User: A tryptophan sits in a loop at the heart of this site on a DUF3768 domain-containing protein from an uncultured Tateyamaria species.

The target is: MRATARTDTRQPEYINCPVERQLIADQNDLFRRAWPLAPMLGRFKMASDIAARSGEFQLACLEAVRHYDNFTLDTDLQGTHRTGAFKVEGETVCFEISLLDETYKNRSAAPADLGKTRRVLTIYSPQDL

The starting minibinder is: MKKSDIDLLFELQEEFEIEVAKKAKNIKELAEAIEKFKKKLKKEFGKDFDEVLAEFMKEIIKK

A model of the two together, with the target as the first chain:
């Protein structure tokens, strides 16, 4: 049951409108770059493998995510800047943004509406998937 | 840096969230408000800003 709920909120819907995809990308960029100073936009979290690493490793991950701009088709299929991958101390680390409603419990029904959308950025090792 | 700096940053962020974010209707207005808030924090903490922010990030990520 718990895994099913996470799966439901992790599956992105395809966005047909290029303008909407660009709005979401810009909002995702603002969210990452502003964290932790804009809590109304969303939250970051670390998957268990990253959460077990040293504070120095974790801080490097946070800084890499906040400054990340290397989006590719391999990591960001729709161009919404939702996923990415980077290196910390030679290790591959990934992030993924879930677009949720104001309760953080359900998928956003209006993902390009800043007021109705909350983001959860998860930092994880490829091994965690 | 002092431990009270982290508490102050939490207070300032709470004020920011209440007063400014409610008014932002689009990404440009929100980005401008966030940059203004960041400038305020840099003034408040001076040379300690980067250290205070790093410790704040560590606190926030635990939640």
């Amino acid at each position: 049951m718990r895994a099913t709920a996470r799966t439901d909120t992790r599956q992105p819907e395809y966005i047909n409108c290029p303008v909407e995809r660009q709005l979401i990308a810009d909002q995702n960029d603002l969210f990452r770059r502003a964290w932790p100073l804009a809590p109304m936009l969303g939250r970051f979290k670390m998957a268990s493998d990253i959460a077990a690493r040293s504070g120095e490793f974790q801080l490097a991950c946070l800084e890499a995510v906040r400054h990340y701009d290397n989006f590719t088709l391999d990591t960001d299929l729709q161009g919404t800047h939702r996923t990415g991958a980077f290196k910390v101390e030679g290790e591959t680390v990934c992030f993924e943004i879930s677009l949720l409603d104001e309760t953080y419990k359900n998928r956003s029904a209006a993902p390009a509406d800043l007021g109705k959308t909350r983001r959860v950025l998860t930092i994880y090792s490829p091994q965690d998937l | 840096m002092k431990k009270s700096d982290i508490d102050l940053l939490f207070e300032l962020q709470e004020e920011f969230e209440i007063e400014v974010a409610k008014k932002a209707k689009n990404i440009k207005e929100l980005a401008e408000a966030i940059e203004k808030f960041k400038k305020k924090l840099k003034k408040e903490f001076g040379k300690d800003f980067d250290e205070v922010l790093a410790e704040f990030m560590k606190e926030i990520i635990k939640k």

How do they fit together?

Reply: All the structures and binding effects here are computed, and none is measured. The binder's three helices gather around the target's largely nonpolar stretch from W35 to L41. Helix 1 meets target P39 and M40, helix 2 covers target L30 and L37, and helix 3 lies across target W35 and P36.

User: What happens with E17D and A21Q in the binder?

Reply: Predicted affinity decreases. The shorter D17 keeps target M40 but loses P39, while binder position 21 makes no lasting contact before or after. Either substitution could be responsible.

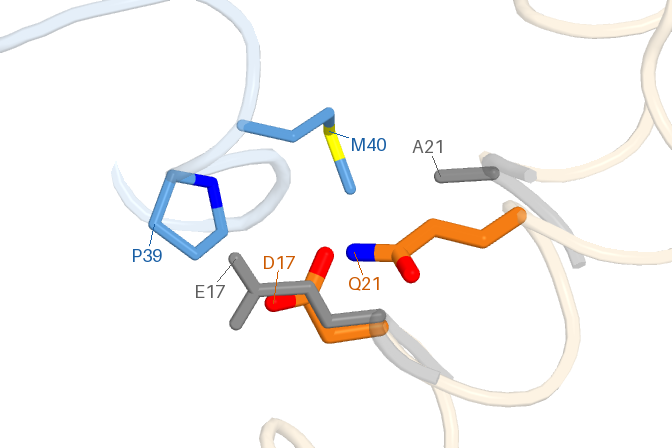
E17D and A21Q with target P39 and M40, showing old side chains in gray, new ones in orange and target residues in blue. Only one of the repeated predictions is pictured each time, with dashes for its possible hydrogen bonds; some don't hold up in repeat predictions, and the text doesn't count them.

User: What about L53G, I60D and I61A?

Reply: Predicted binding is greatly reduced, and the mutant cannot be placed reliably. The original side chains together cover target W35, P36 and their neighbors, so shrinking two and charging another probably dismantles that nonpolar face.

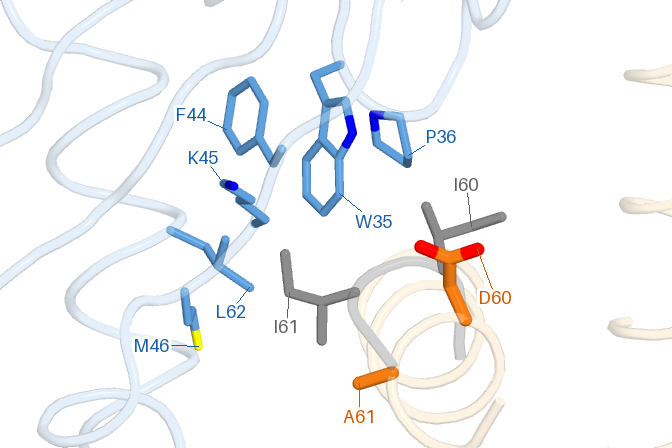
I61A and I60D overlaid on the parent pose, near target W35, P36 and F44.

User: And E17D, I60S and I61L?

Reply: These are expected to hurt. D17 only grazes target P39 and M40, L61 loses target K45 and L62, and S60 still meets target W35 and P36. Looser packing may explain it, but no substitution is isolated.

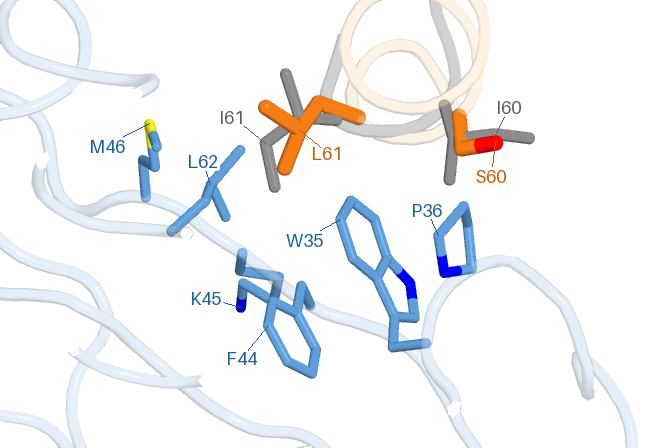
I61L and I60S beside target W35, P36, F44 and M46.

User: How do Q13I and L53I fare?

Reply: The predicted effect is strongly negative, with no dependable bound arrangement. Isoleucine cannot make Q13's hydrogen bond to the target P36 backbone, and its branching may fit poorly at binder position 53.

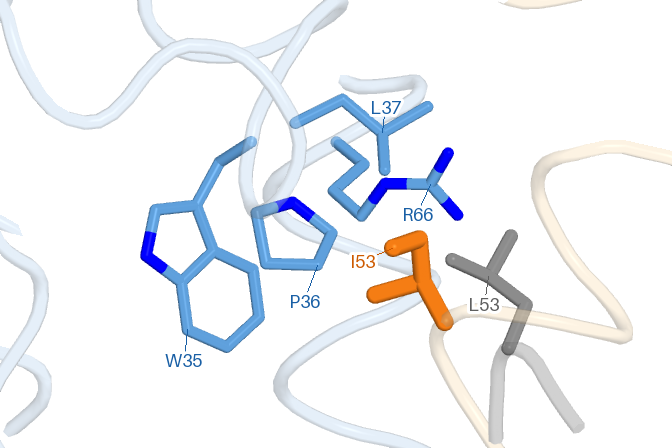
L53I superimposed on the parent pose, near target P36 and L37.

User: What do E17D, L30M and L53Y do?

Reply: This mutant is predicted to bind much more weakly. Y53 retains target P36 and L37, but M30 loses target L41, and binder F16, A31 and M57 also shed contacts. The loosening appears to involve every helix, despite some gains elsewhere.

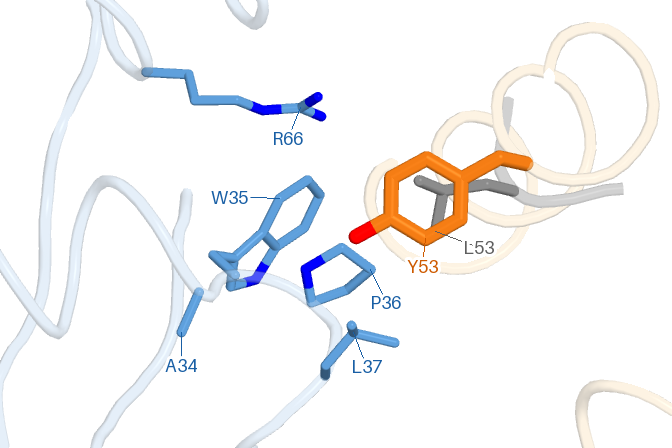
L53Y beside target P36, L37 and R66.

User: And F16A, F37V and L53F?

Reply: Predicted affinity decreases sharply. A16 meets target L37 instead of M40, V37 only brushes target L37, and F53 keeps the leucine's partners. Removing the rings at binder positions 16 and 37 plausibly weakens the packing.

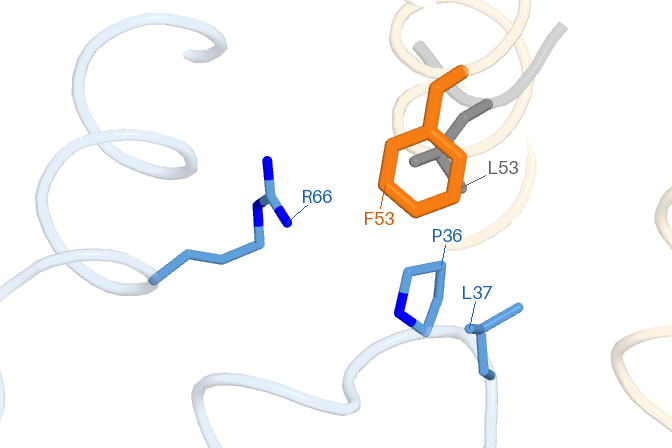
L53F with target P36, L37 and R66.

User: What about F16Q, E17K and L30K?

Reply: They are expected to hurt badly, and no trustworthy complex emerges. The original residues rest against target P39, M40, L30 and L41, a greasy surface that probably offers little to the new lysine charges.

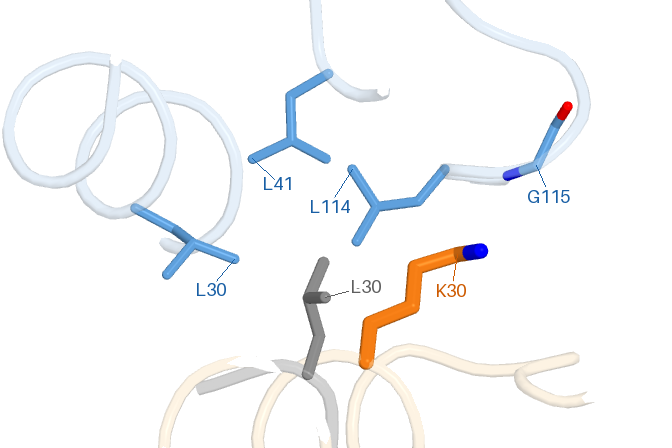
Binder L30K near target L30, L41 and L114.

User: How about I34D with F56Y?

Reply: Predicted binding is severely reduced, leaving the binder's placement uncertain. I34 normally nestles against target L30, A34 and A38, where burying aspartate is likely costly. The hydroxyl added to F56, which contacts target P36, may contribute.

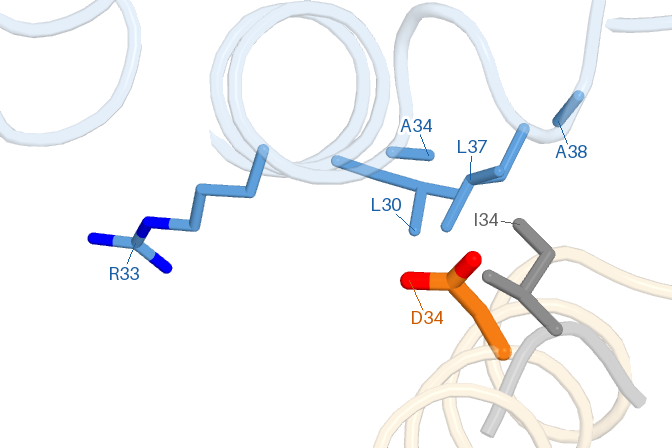
I34D among target L30, A34 and A38.

User: And I27L, M57Q and I60N?

Reply: The predicted effect is strongly negative, without a reliable structure to explain it. In the parent sequence, I27 meets target D26, Q27 and L30, while M57 and I60 cover target W35 and P36. Making both of the latter polar may be too much.

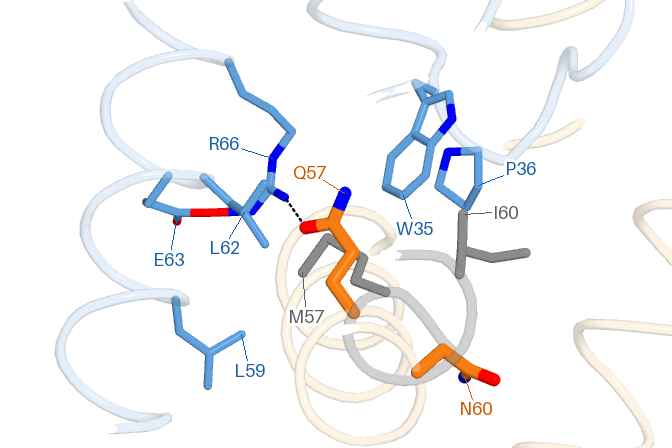
M57Q and I60N near target W35, P36 and R66.

User: What do Q13V and L53F do?

Reply: Predicted affinity increases, and this mutant becomes the parent sequence. V13 gives up the hydrogen bond to target P36 but adds packing against L37 while keeping P39. F53 holds target P36 and L37 and now reaches R66. Both substitutions seem to suit the nonpolar loop, though their contributions cannot be separated.

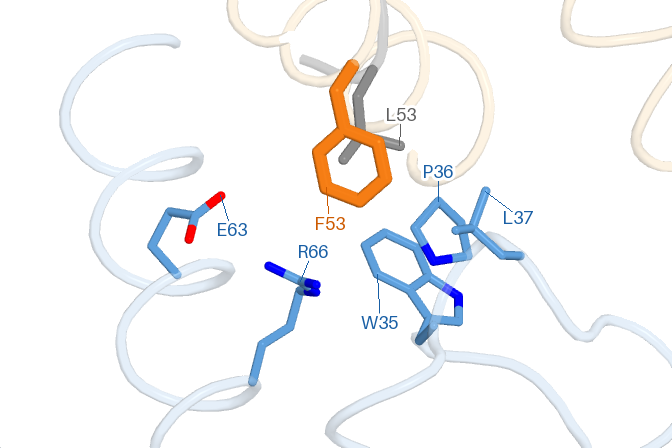
L53F beside target W35, P36, L37 and R66.

User: On that background, what about L41Q, K58F and I61E?

Reply: The mutant is predicted to bind far more weakly, with no credible docked position. Glutamate puts charge where I61 meets target W35, F44, M46 and L62, and glutamine replaces a leucine touching target L37. Either could be disruptive, while F58's role is unclear.

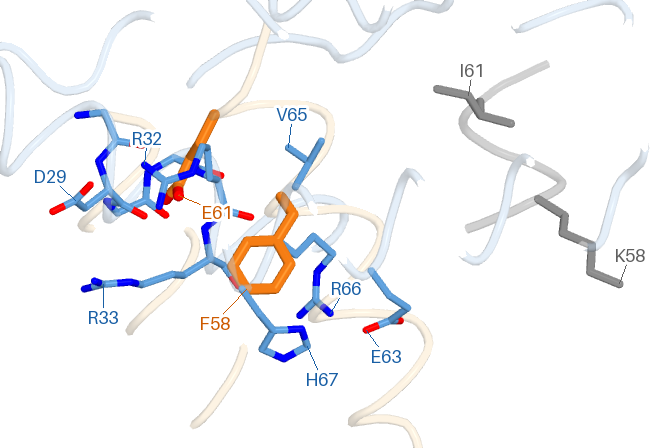
I61E and K58F overlaid on the parent pose, with target residues including R33, E63 and R66.

User: And V20A, I34L and K38V?

Reply: Predicted binding is essentially unchanged, so the parent sequence stays. A20 loses target M40, and V38 loses lysine's hydrogen bond to the target R33 backbone. Perhaps in compensation, L34 adds target A38, and a positive charge near target R66 disappears.

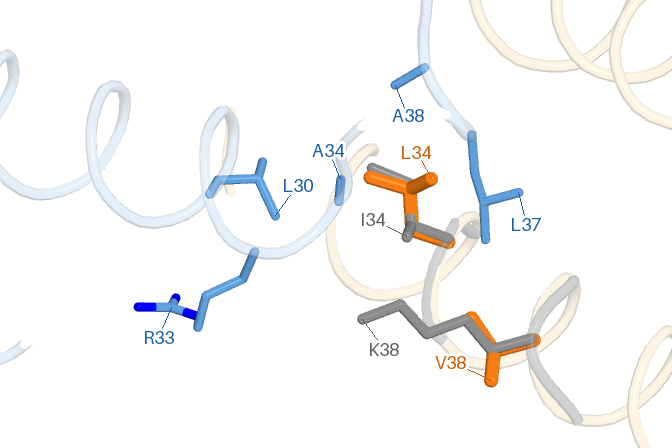
I34L and K38V near target L30, R33, A34 and L37.

User: How do F53Y, A54F and I61V fare?

Reply: Predicted affinity decreases steeply. Y53 loses target R66, F54 stays against target L59, and V61 no longer reaches target F44, K45 or L62. Valine may underfill that patch, although the other substitutions could share the blame.

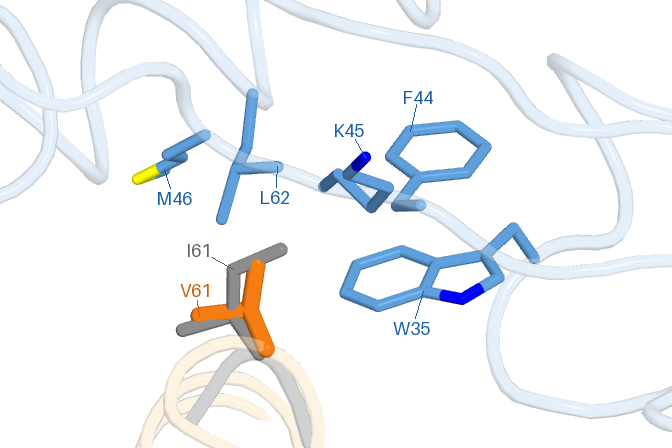
I61V facing target W35, F44, M46 and L62.

User: What about L41F and F56W?

Reply: They are expected to hurt greatly, and the binding geometry is unresolved. Binder L41 and F56 already touch target L37 and P36, respectively, so larger side chains may crowd the loop.

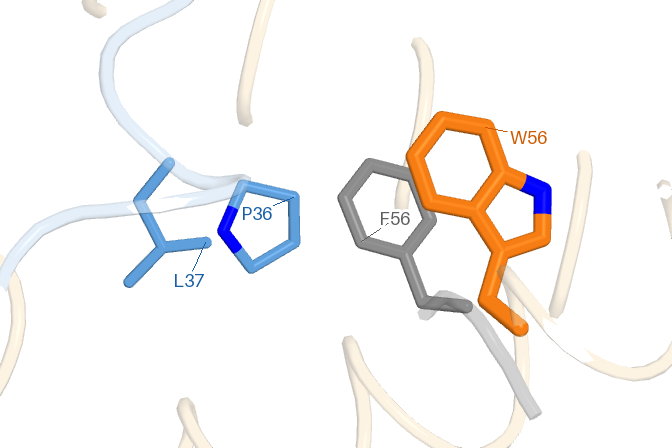
F56W superimposed on the parent pose, beside target P36 and L37.

User: And L41A with F53S?

Reply: Predicted binding is much reduced, again without a convincing complex. Both original side chains contact target L37, and F53 also covers target P36 and R66. Small replacements probably leave gaps there.

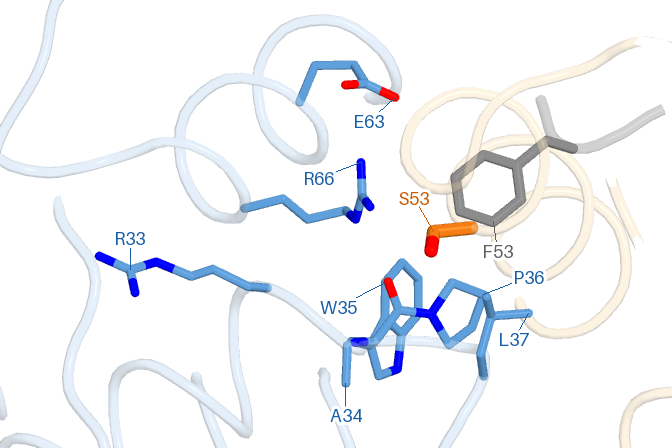
F53S overlaid on the parent pose, near target P36, L37 and R66.

User: What do E17D, M57Q and I61L do?

Reply: This mutant is predicted to bind more tightly and becomes the parent sequence. D17 keeps its packing and adds a hydrogen bond to the target M40 backbone. Q57 stays against target W35 and P36, reaches L62 and hydrogen-bonds to R66. L61 retains target W35, F44, M46 and L62. The gain plausibly comes from adding polar bonds while preserving most nonpolar cover. Each substitution also appears in an unfavorable mutant, so context seems to matter.

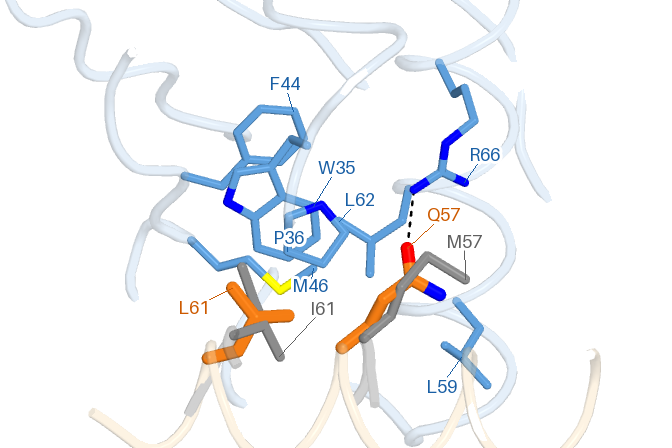
M57Q and I61L with target W35, F44, L62 and R66.

User: How about F16Y, F37I and F56W?

Reply: The predicted effect is strongly negative. W56 adds target L37 to its contact with P36, but I37 scarcely reaches target L37 and Y16 has no stable partner. Binder L41 loses its packing and binder K38 its hydrogen bond, suggesting that helix 2 shifts.

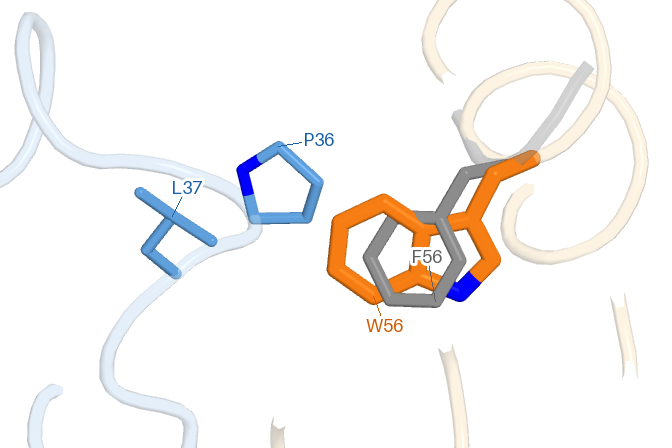
F56W beside target P36 and L37.

User: Which design comes out best overall?

Reply: The one carrying Q13V, E17D, L53F, M57Q and I61L. Its predicted binding is improved over the start, and its interface is modelled with confidence.

Its sequence is: MKKSDIDLLFELVEEFDIEVAKKAKNIKELAEAIEKFKKKLKKEFGKDFDEVFAEFQKEILKK

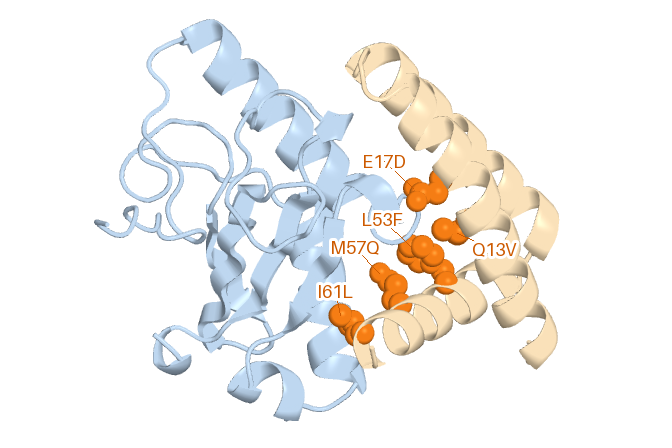
The final complex, with the target pale blue, the binder pale orange and side chains that differ from the start as orange spheres.

User: What does this target want from a binder?

Reply: The predictions favor a snug nonpolar cradle around target W35, P36 and L37, built from binder V13, F37, L41, F53, F56 and I60. They also favor leucine or isoleucine at binder position 61, against target W35, F44 and M46, and at binder position 34, against target L30 and A34. Polar side chains fit where they find hydrogen-bond partners, as binder D17 does with the target M40 backbone and binder Q57 with target R66.

Because the substitutions come in groups, the warnings are inferences. In the binder, the predictions argue against charge at 30, 34, 60 or 61, very small side chains or tyrosine at 53, shrinking 37 or 61, and enlarging 41 or 56.